The target is a BolA family transcriptional regulator from Nitrospinota: MDTVEVIDKVLKEKISADYVEIIDDSHLHRGHKAAGGGGHYSIKVVSKQFENVDLINCMRMVYSALDDQINGQPKLIHALQIKAYTPSQWAEAH

The starting binder is a nanobody, numbered sequentially along its chain: QVQLVETGGGLVQPGGSLRLSCTASGFTYDNAVEYWVRQAPGKGLEWLSEIVVRTGYTSYADSVKGRFTISRDNAKNTLYLQMNSLQPDDTAVYFCAKMNLDDDDPTTATIYWGQGTQVTVSS

Here is the predicted structure of the unmutated complex.
Amino acid sequence: MDTVEVIDKVLKEKISADYVEIIDDSHLHRGHKAAGGGGHYSIKVVSKQFENVDLINCMRMVYSALDDQINGQPKLIHALQIKAYTPSQWAEAH
Amino acid sequence: QVQLVETGGGLVQPGGSLRLSCTASGFTYDNAVEYWVRQAPGKGLEWLSEIVVRTGYTSYADSVKGRFTISRDNAKNTLYLQMNSLQPDDTAVYFCAKMNLDDDDPTTATIYWGQGTQVTVSS
């Protein structure tokens, strides 16, 4: 299972994401890749669990869900740009 | 691009003290929150402390409140964690992290991680 498939599965399972969009940005950041490995990803994630939750805690929820991919062996994720939406915020943006 | 390097880990006796440093290199960005996070063997991430770069506001997890102090030297772009009254259950890999917030999009953040430094508290 590749890293994009893992991220999608984990967010849907652990934070009940209704929609996940993942872009592998590693090619745009090759000079920025840190020692220790892992890629750069941009994620849009939609979940009702973000309702009434400030941005920092939404980000903590996402990173806690992806703990094994960020800190595991092998390290799959080095940097993660996240856009977190409630379903209402997502519907308004579309 | 941001790279984070932690230093100051090591072996310390129970009740002892240790100071961790995290130096950020690359582009300076002050719309950010910086963190200390630890992972004990076989456990998930524990978010210990935060500091808001622009305001200096700090907060702490209950497990470390009163024992650990987060601080920052803005001139050196360096984050610190002073750890006092260390106990064996503080043994973990300690990471610094920098969450850069987008000035224009309140739903977007980018987080960079250091590689971690081992802290071992043992007799």

Every structure and binding outcome here comes from prediction, and nothing has been measured.

What does T107→H do in the binder's CDR3 loop?

Result: Predicted binding is improved. Threonine makes a backbone hydrogen bond with target A84, in a strand. Histidine keeps it, bonds further to the A84 backbone and rests against target Y85 and Q89, so its longer reach probably helps secure this end of the loop. Binder T108 and T110 also gain contacts with target K83 and Q81, respectively. This mutant becomes the parent, the design on which further mutations are made.

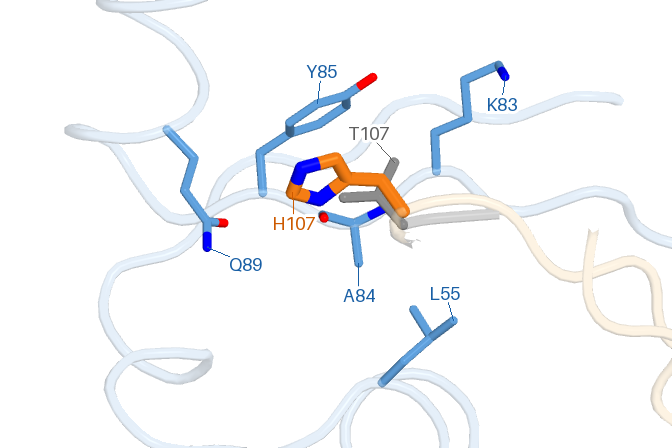
T107→H, with the old side chain in gray, the new one in orange and target residues, including A84, Y85 and Q89, in blue. Only one of the repeated predictions is pictured each time, with dashes for its possible hydrogen bonds; some don't hold up in repeat predictions, and the text doesn't count them.

How does the binder respond to D105→R, also in CDR3?

Result: Predicted binding is reduced. Aspartate forms a salt bridge with target K83, whereas arginine brings a positive charge close to that lysine. The hydrogen bond from binder T108 to K83 disappears too. Trading attraction for repulsion is the likely cost, and D105 stays.

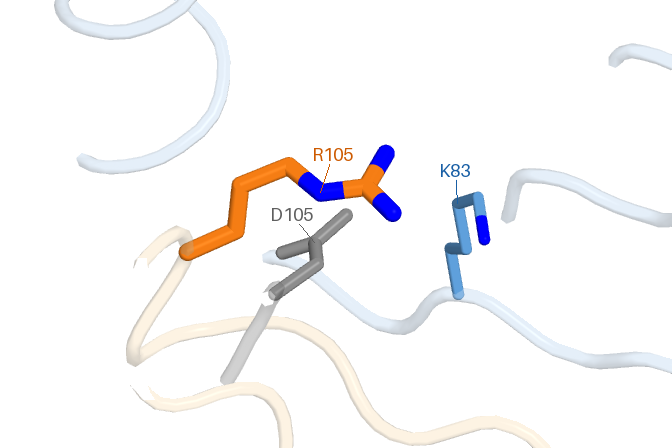
D105→R beside target K83.

What happens with A109→L, further along the loop?

Result: Predicted binding is greatly reduced. Alanine touches target M59 while its backbone pairs with target I82. The leucine mutant cannot be placed reliably on the target, so its contacts are unknown. A plausible reading is that only a small side chain fits while the backbones stay paired. The parent keeps alanine.

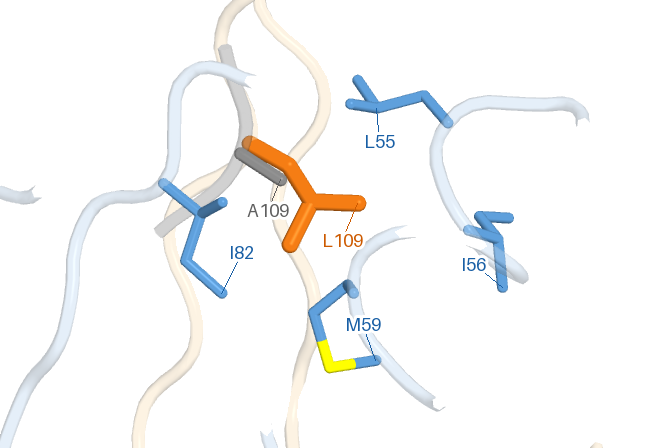
A109→L among target L55, I56, M59 and I82.

What is the effect of I111→M in CDR3?

Result: Predicted binding is essentially unchanged. Both residues lie against target Y63 and pair with the backbone of target L80, although a hydrogen bond from the binder's backbone to Y63 is lost. Another hydrophobic side chain of similar size seems able to do the same job. The mutation is not carried forward.

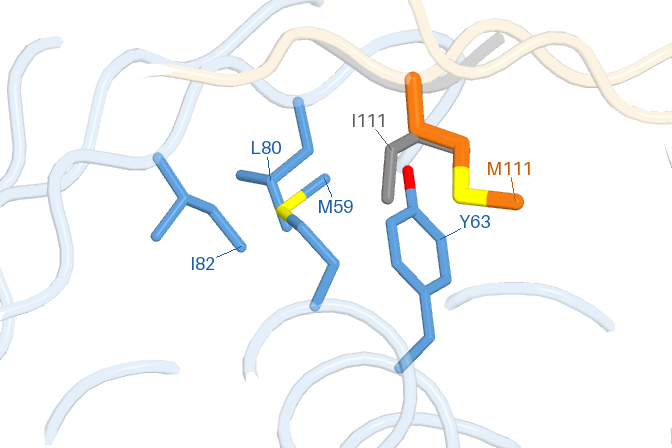
I111→M with target M59, Y63, L80 and I82.

How does the CDR3 pair L101→Y/T110→R fare?

Result: This mutant has reduced predicted binding and is set aside. In the parent, L101 only grazes target L55, while T110 touches and hydrogen-bonds to target Q81. No dependable complex emerges for the mutant. Either larger side chain could disturb the fit, but their effects cannot be separated.

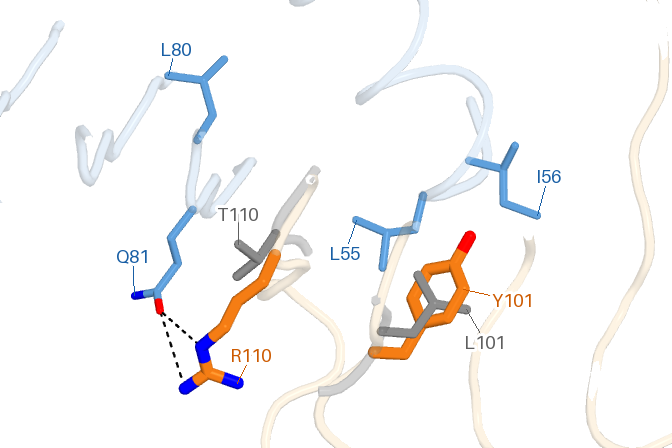
L101→Y/T110→R with target L55, I56, L80 and Q81.

What follows from T108→D in CDR3?

Result: Predicted binding is reduced, so the parent stands. Threonine lies across target Q81 and K83 and hydrogen-bonds to the lysine. Aspartate might be expected to form a salt bridge there, yet the mutant has no trustworthy bound arrangement. One possibility is that stripping water from its charge costs more than the lysine repays.

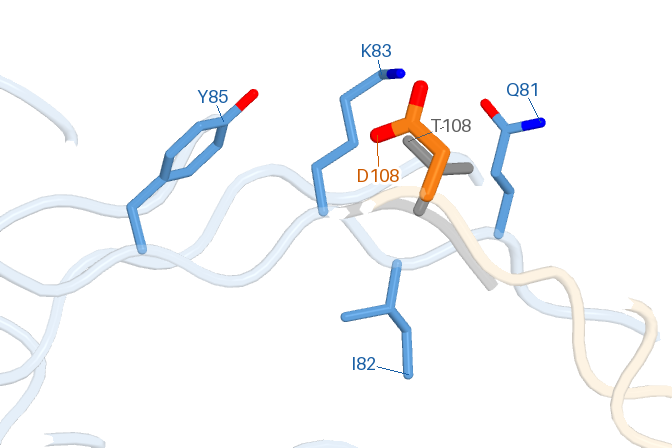
T108→D, overlaid on the parent's pose, with target Q81, I82, K83 and Y85.

What about the neighboring mutations A109→V/T110→S?

Result: Predicted binding is sharply reduced. The parent's A109 meets target M59 and I82, and its T110 meets target Q81, but the mutant's placement is too uncertain to compare. Crowding by the branched valine would agree with the leucine result, though serine may contribute. Neither mutation is kept.

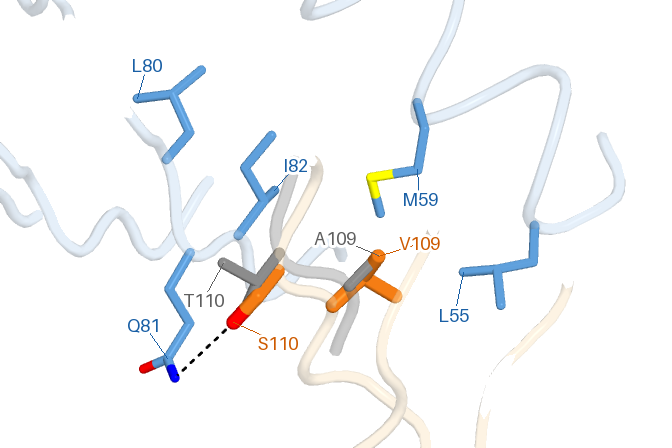
A109→V/T110→S near target M59, Q81 and I82.

How does H107→M/A109→Q compare with the parent?

Result: The pair greatly reduces predicted binding and is dropped. It removes the histidine ring that meets target Y85 and Q89 and puts a long polar side chain where alanine meets target M59. With no reliable complex, neither can be singled out, although limited room at binder position 109 again fits.

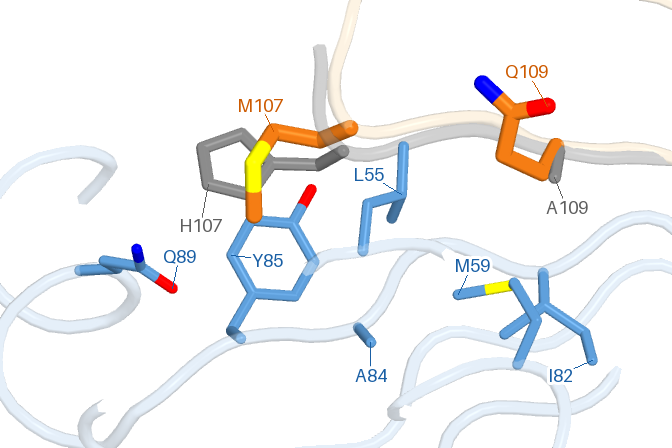
H107→M/A109→Q with target M59, I82, A84, Y85 and Q89.

What does D105→E/H107→V do?

Result: Predicted binding is strongly reduced, and the parent is retained. Glutamate keeps the charge that pairs with target K83 but extends it further, while valine lacks histidine's polar ring beside target A84, Y85 and Q89. Either could matter, and the prediction gives no credible arrangement from which to judge.

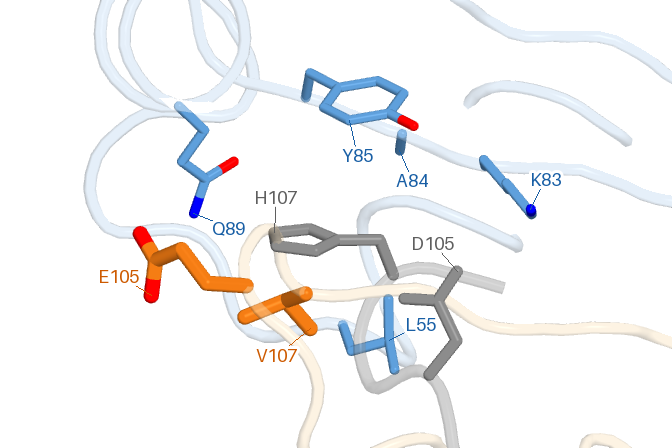
D105→E/H107→V with target K83, A84, Y85 and Q89.

What happens with T108→L?

Result: Predicted binding is greatly improved. Leucine gives up threonine's hydrogen bond to target K83 but still lies across Q81 and K83. Elsewhere, binder Q1 gains a hydrogen bond to target H78, and binder V33 and Y35 meet target I56 and R60, respectively. The whole nanobody may settle differently, since the local contacts alone do not explain the gain. This mutant becomes the parent.

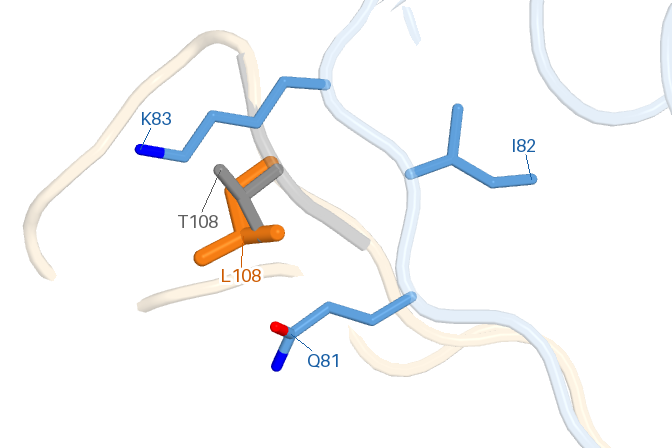
T108→L beside target Q81, I82 and K83.

How does V33→L/L108→F, spanning CDR1 and CDR3, fare?

Result: Predicted binding is greatly reduced. Binder residue 33 still touches target I56, and residue 108 still touches target Q81 and K83. However, binder Y35 and M99 lose contact with target R60, which gains a salt bridge with binder E50. Extra bulk at either position may shift the interface. The parent stays as it is.

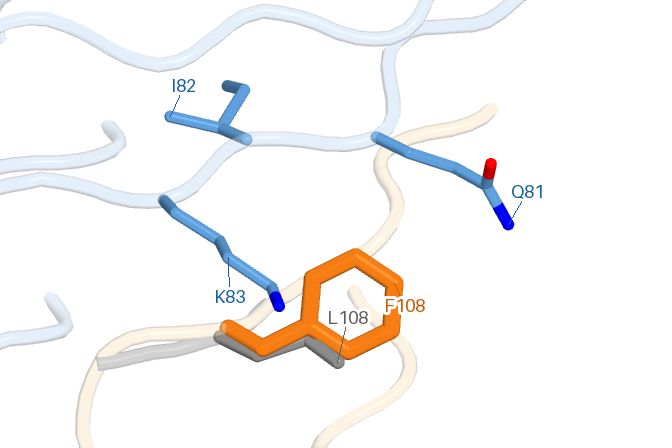
The L108→F mutation of this pair, with target Q81, I82 and K83.

What is the effect of Y35→I in CDR1?

Result: Predicted binding is about the same. Tyrosine leans on target R60, whereas isoleucine only brushes target Y63. Among other shifts, binder E50 gains a salt bridge with target R60, and binder Q39 loses its hydrogen bond to target D67. Gains and losses appear to balance, and the mutation is not adopted.

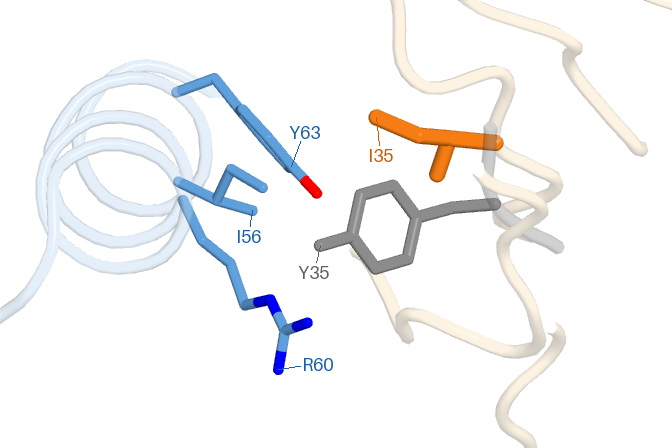
Y35→I with target I56, R60 and Y63.

How does the binder respond to L101→T?

Result: Predicted binding is steeply reduced. In this parent, leucine sits against L55 and I56, a hydrophobic patch on a target helix. The shorter, more polar threonine hardly reaches L55, and binder V33 also loses touch with I56. Uncovering this patch probably contributes to the drop, so L101 stays.

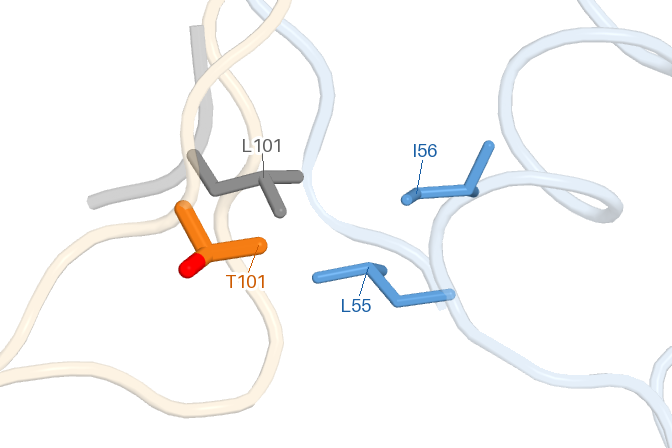
L101→T beside target L55 and I56.

What comes of H107→Q/I111→M?

Result: Together they greatly reduce predicted binding and are discarded. Glutamine keeps the bonds to target A84, touches target K83 and hydrogen-bonds to target Q89, but loses the ring's contact with Y85. Methionine retains target Y63 and L80 but lacks the contacts isoleucine now has with target M59 and I82. The earlier tolerance of I111→M points toward glutamine as the cause, but that comparison involves a different parent.

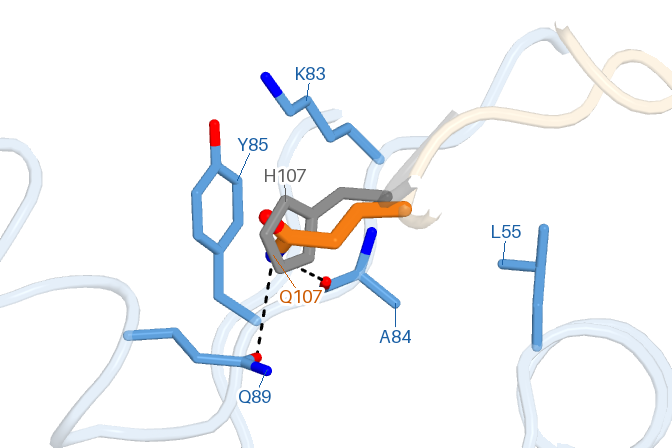
The H107→Q mutation of this pair, with target K83, A84, Y85 and Q89.

What about R54→I/L108→S, in CDR2 and CDR3?

Result: Predicted binding is roughly unchanged, and the parent stands. Neither residue at binder position 54 has a lasting target contact. Serine touches target K83 but not Q81, while binder Q3 gains a hydrogen bond to the backbone of target K33. Position 108 may therefore not require a hydrophobic side chain, although compensation by R54→I cannot be excluded.

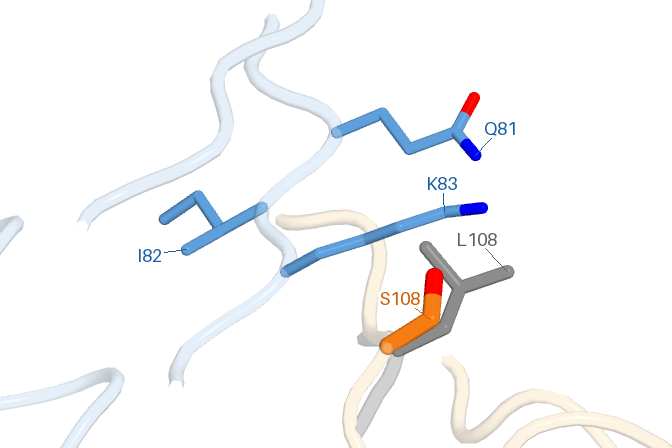
The L108→S mutation of this pair, with target Q81, I82 and K83.

What does H107→L do?

Result: Leucine reduces predicted binding. It keeps the backbone pairing with target A84 and touches target K83 and Y85, but loses histidine's additional bond to A84 and its contact with target Q89. This suggests that nonpolar contact cannot replace histidine's combination of a flat ring and hydrogen bonding. Histidine is kept.

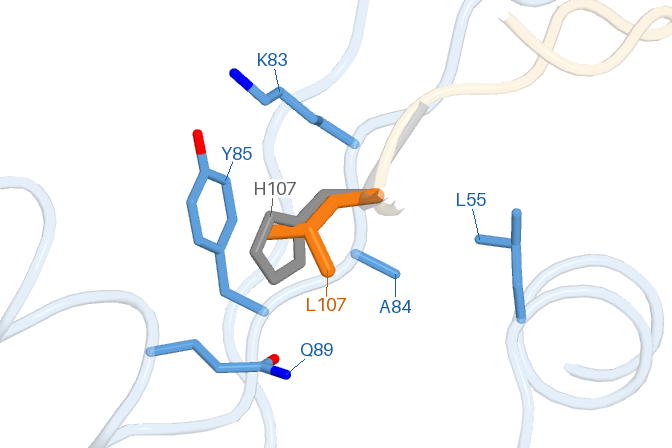
H107→L with target K83, A84, Y85 and Q89.

How does L101→W compare with the parent?

Result: Predicted binding is greatly reduced. Tryptophan touches target L55 but loses I56, and binder Y35 and Q39 disengage from target R60 and D67. New contacts elsewhere, including binder L45 with target N71, do not compensate. The patch appears to need leucine's size and shape as well as its hydrophobicity, and L101 remains.

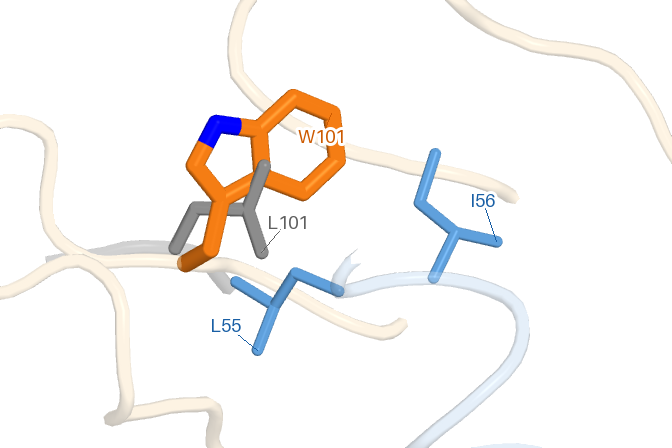
L101→W beside target L55 and I56.

What happens with Y35→F/M99→I, in CDR1 and CDR3?

Result: Predicted binding is improved. Phenylalanine keeps tyrosine's contact with target R60 and adds target I56. Isoleucine keeps methionine's contacts with target I56 and M59 but leaves R60, which gains a salt bridge with binder E50. Binder Q1 loses its bond to target H78. A closer nonpolar fit around I56 may explain the gain, though neither mutation is tested alone. Both are carried forward.

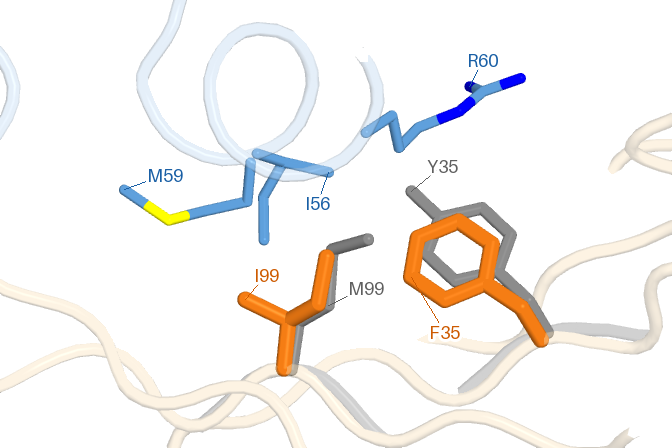
Y35→F/M99→I with target I56, M59 and R60.

The best design of the series carries Y35→F/M99→I/T107→H/T108→L, and its predicted binding is greatly improved over the start, with a confidently modelled interface: QVQLVETGGGLVQPGGSLRLSCTASGFTYDNAVEFWVRQAPGKGLEWLSEIVVRTGYTSYADSVKGRFTISRDNAKNTLYLQMNSLQPDDTAVYFCAKINLDDDDPHLATIYWGQGTQVTVSS

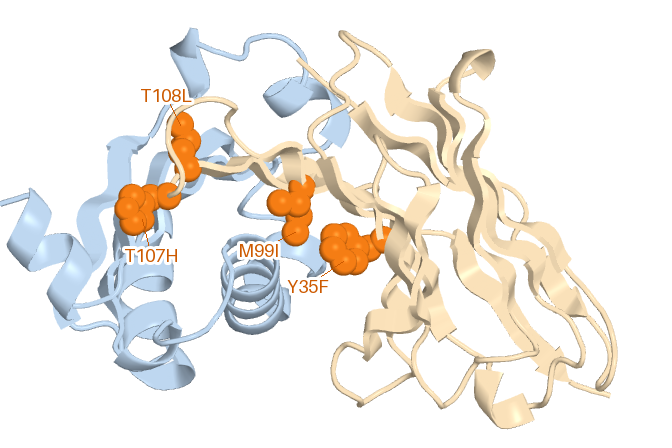
The whole final complex, with the target in pale blue, the binder in pale orange and side chains that differ from the start as orange spheres.

What does this target want from a binder?

The predictions favor a CDR3 that runs along the target's strand, with the backbones of binder residues 107, 109 and 111 bonded to target A84, I82 and L80. They prefer histidine at 107, alanine at 109 and a hydrophobic residue such as isoleucine at 111, with aspartate at 105 facing target K83. Leucine at 108 is strongly favored over threonine, although serine does about as well alongside R54→I.

Against the target's helices, the favored design covers target L55, I56 and M59 with nonpolar binder residues V33, F35, I99 and L101, and pairs binder E50 with target R60. Binder framework residues L45, W47 and W113 surround target Y63, though they are never varied.

The predictions argue against a positive charge at binder position 105, aspartate at 108, and threonine or tryptophan at 101. They also favor leaving H107 and A109 in place, since every mutant that replaces the histidine or enlarges the alanine has reduced predicted binding.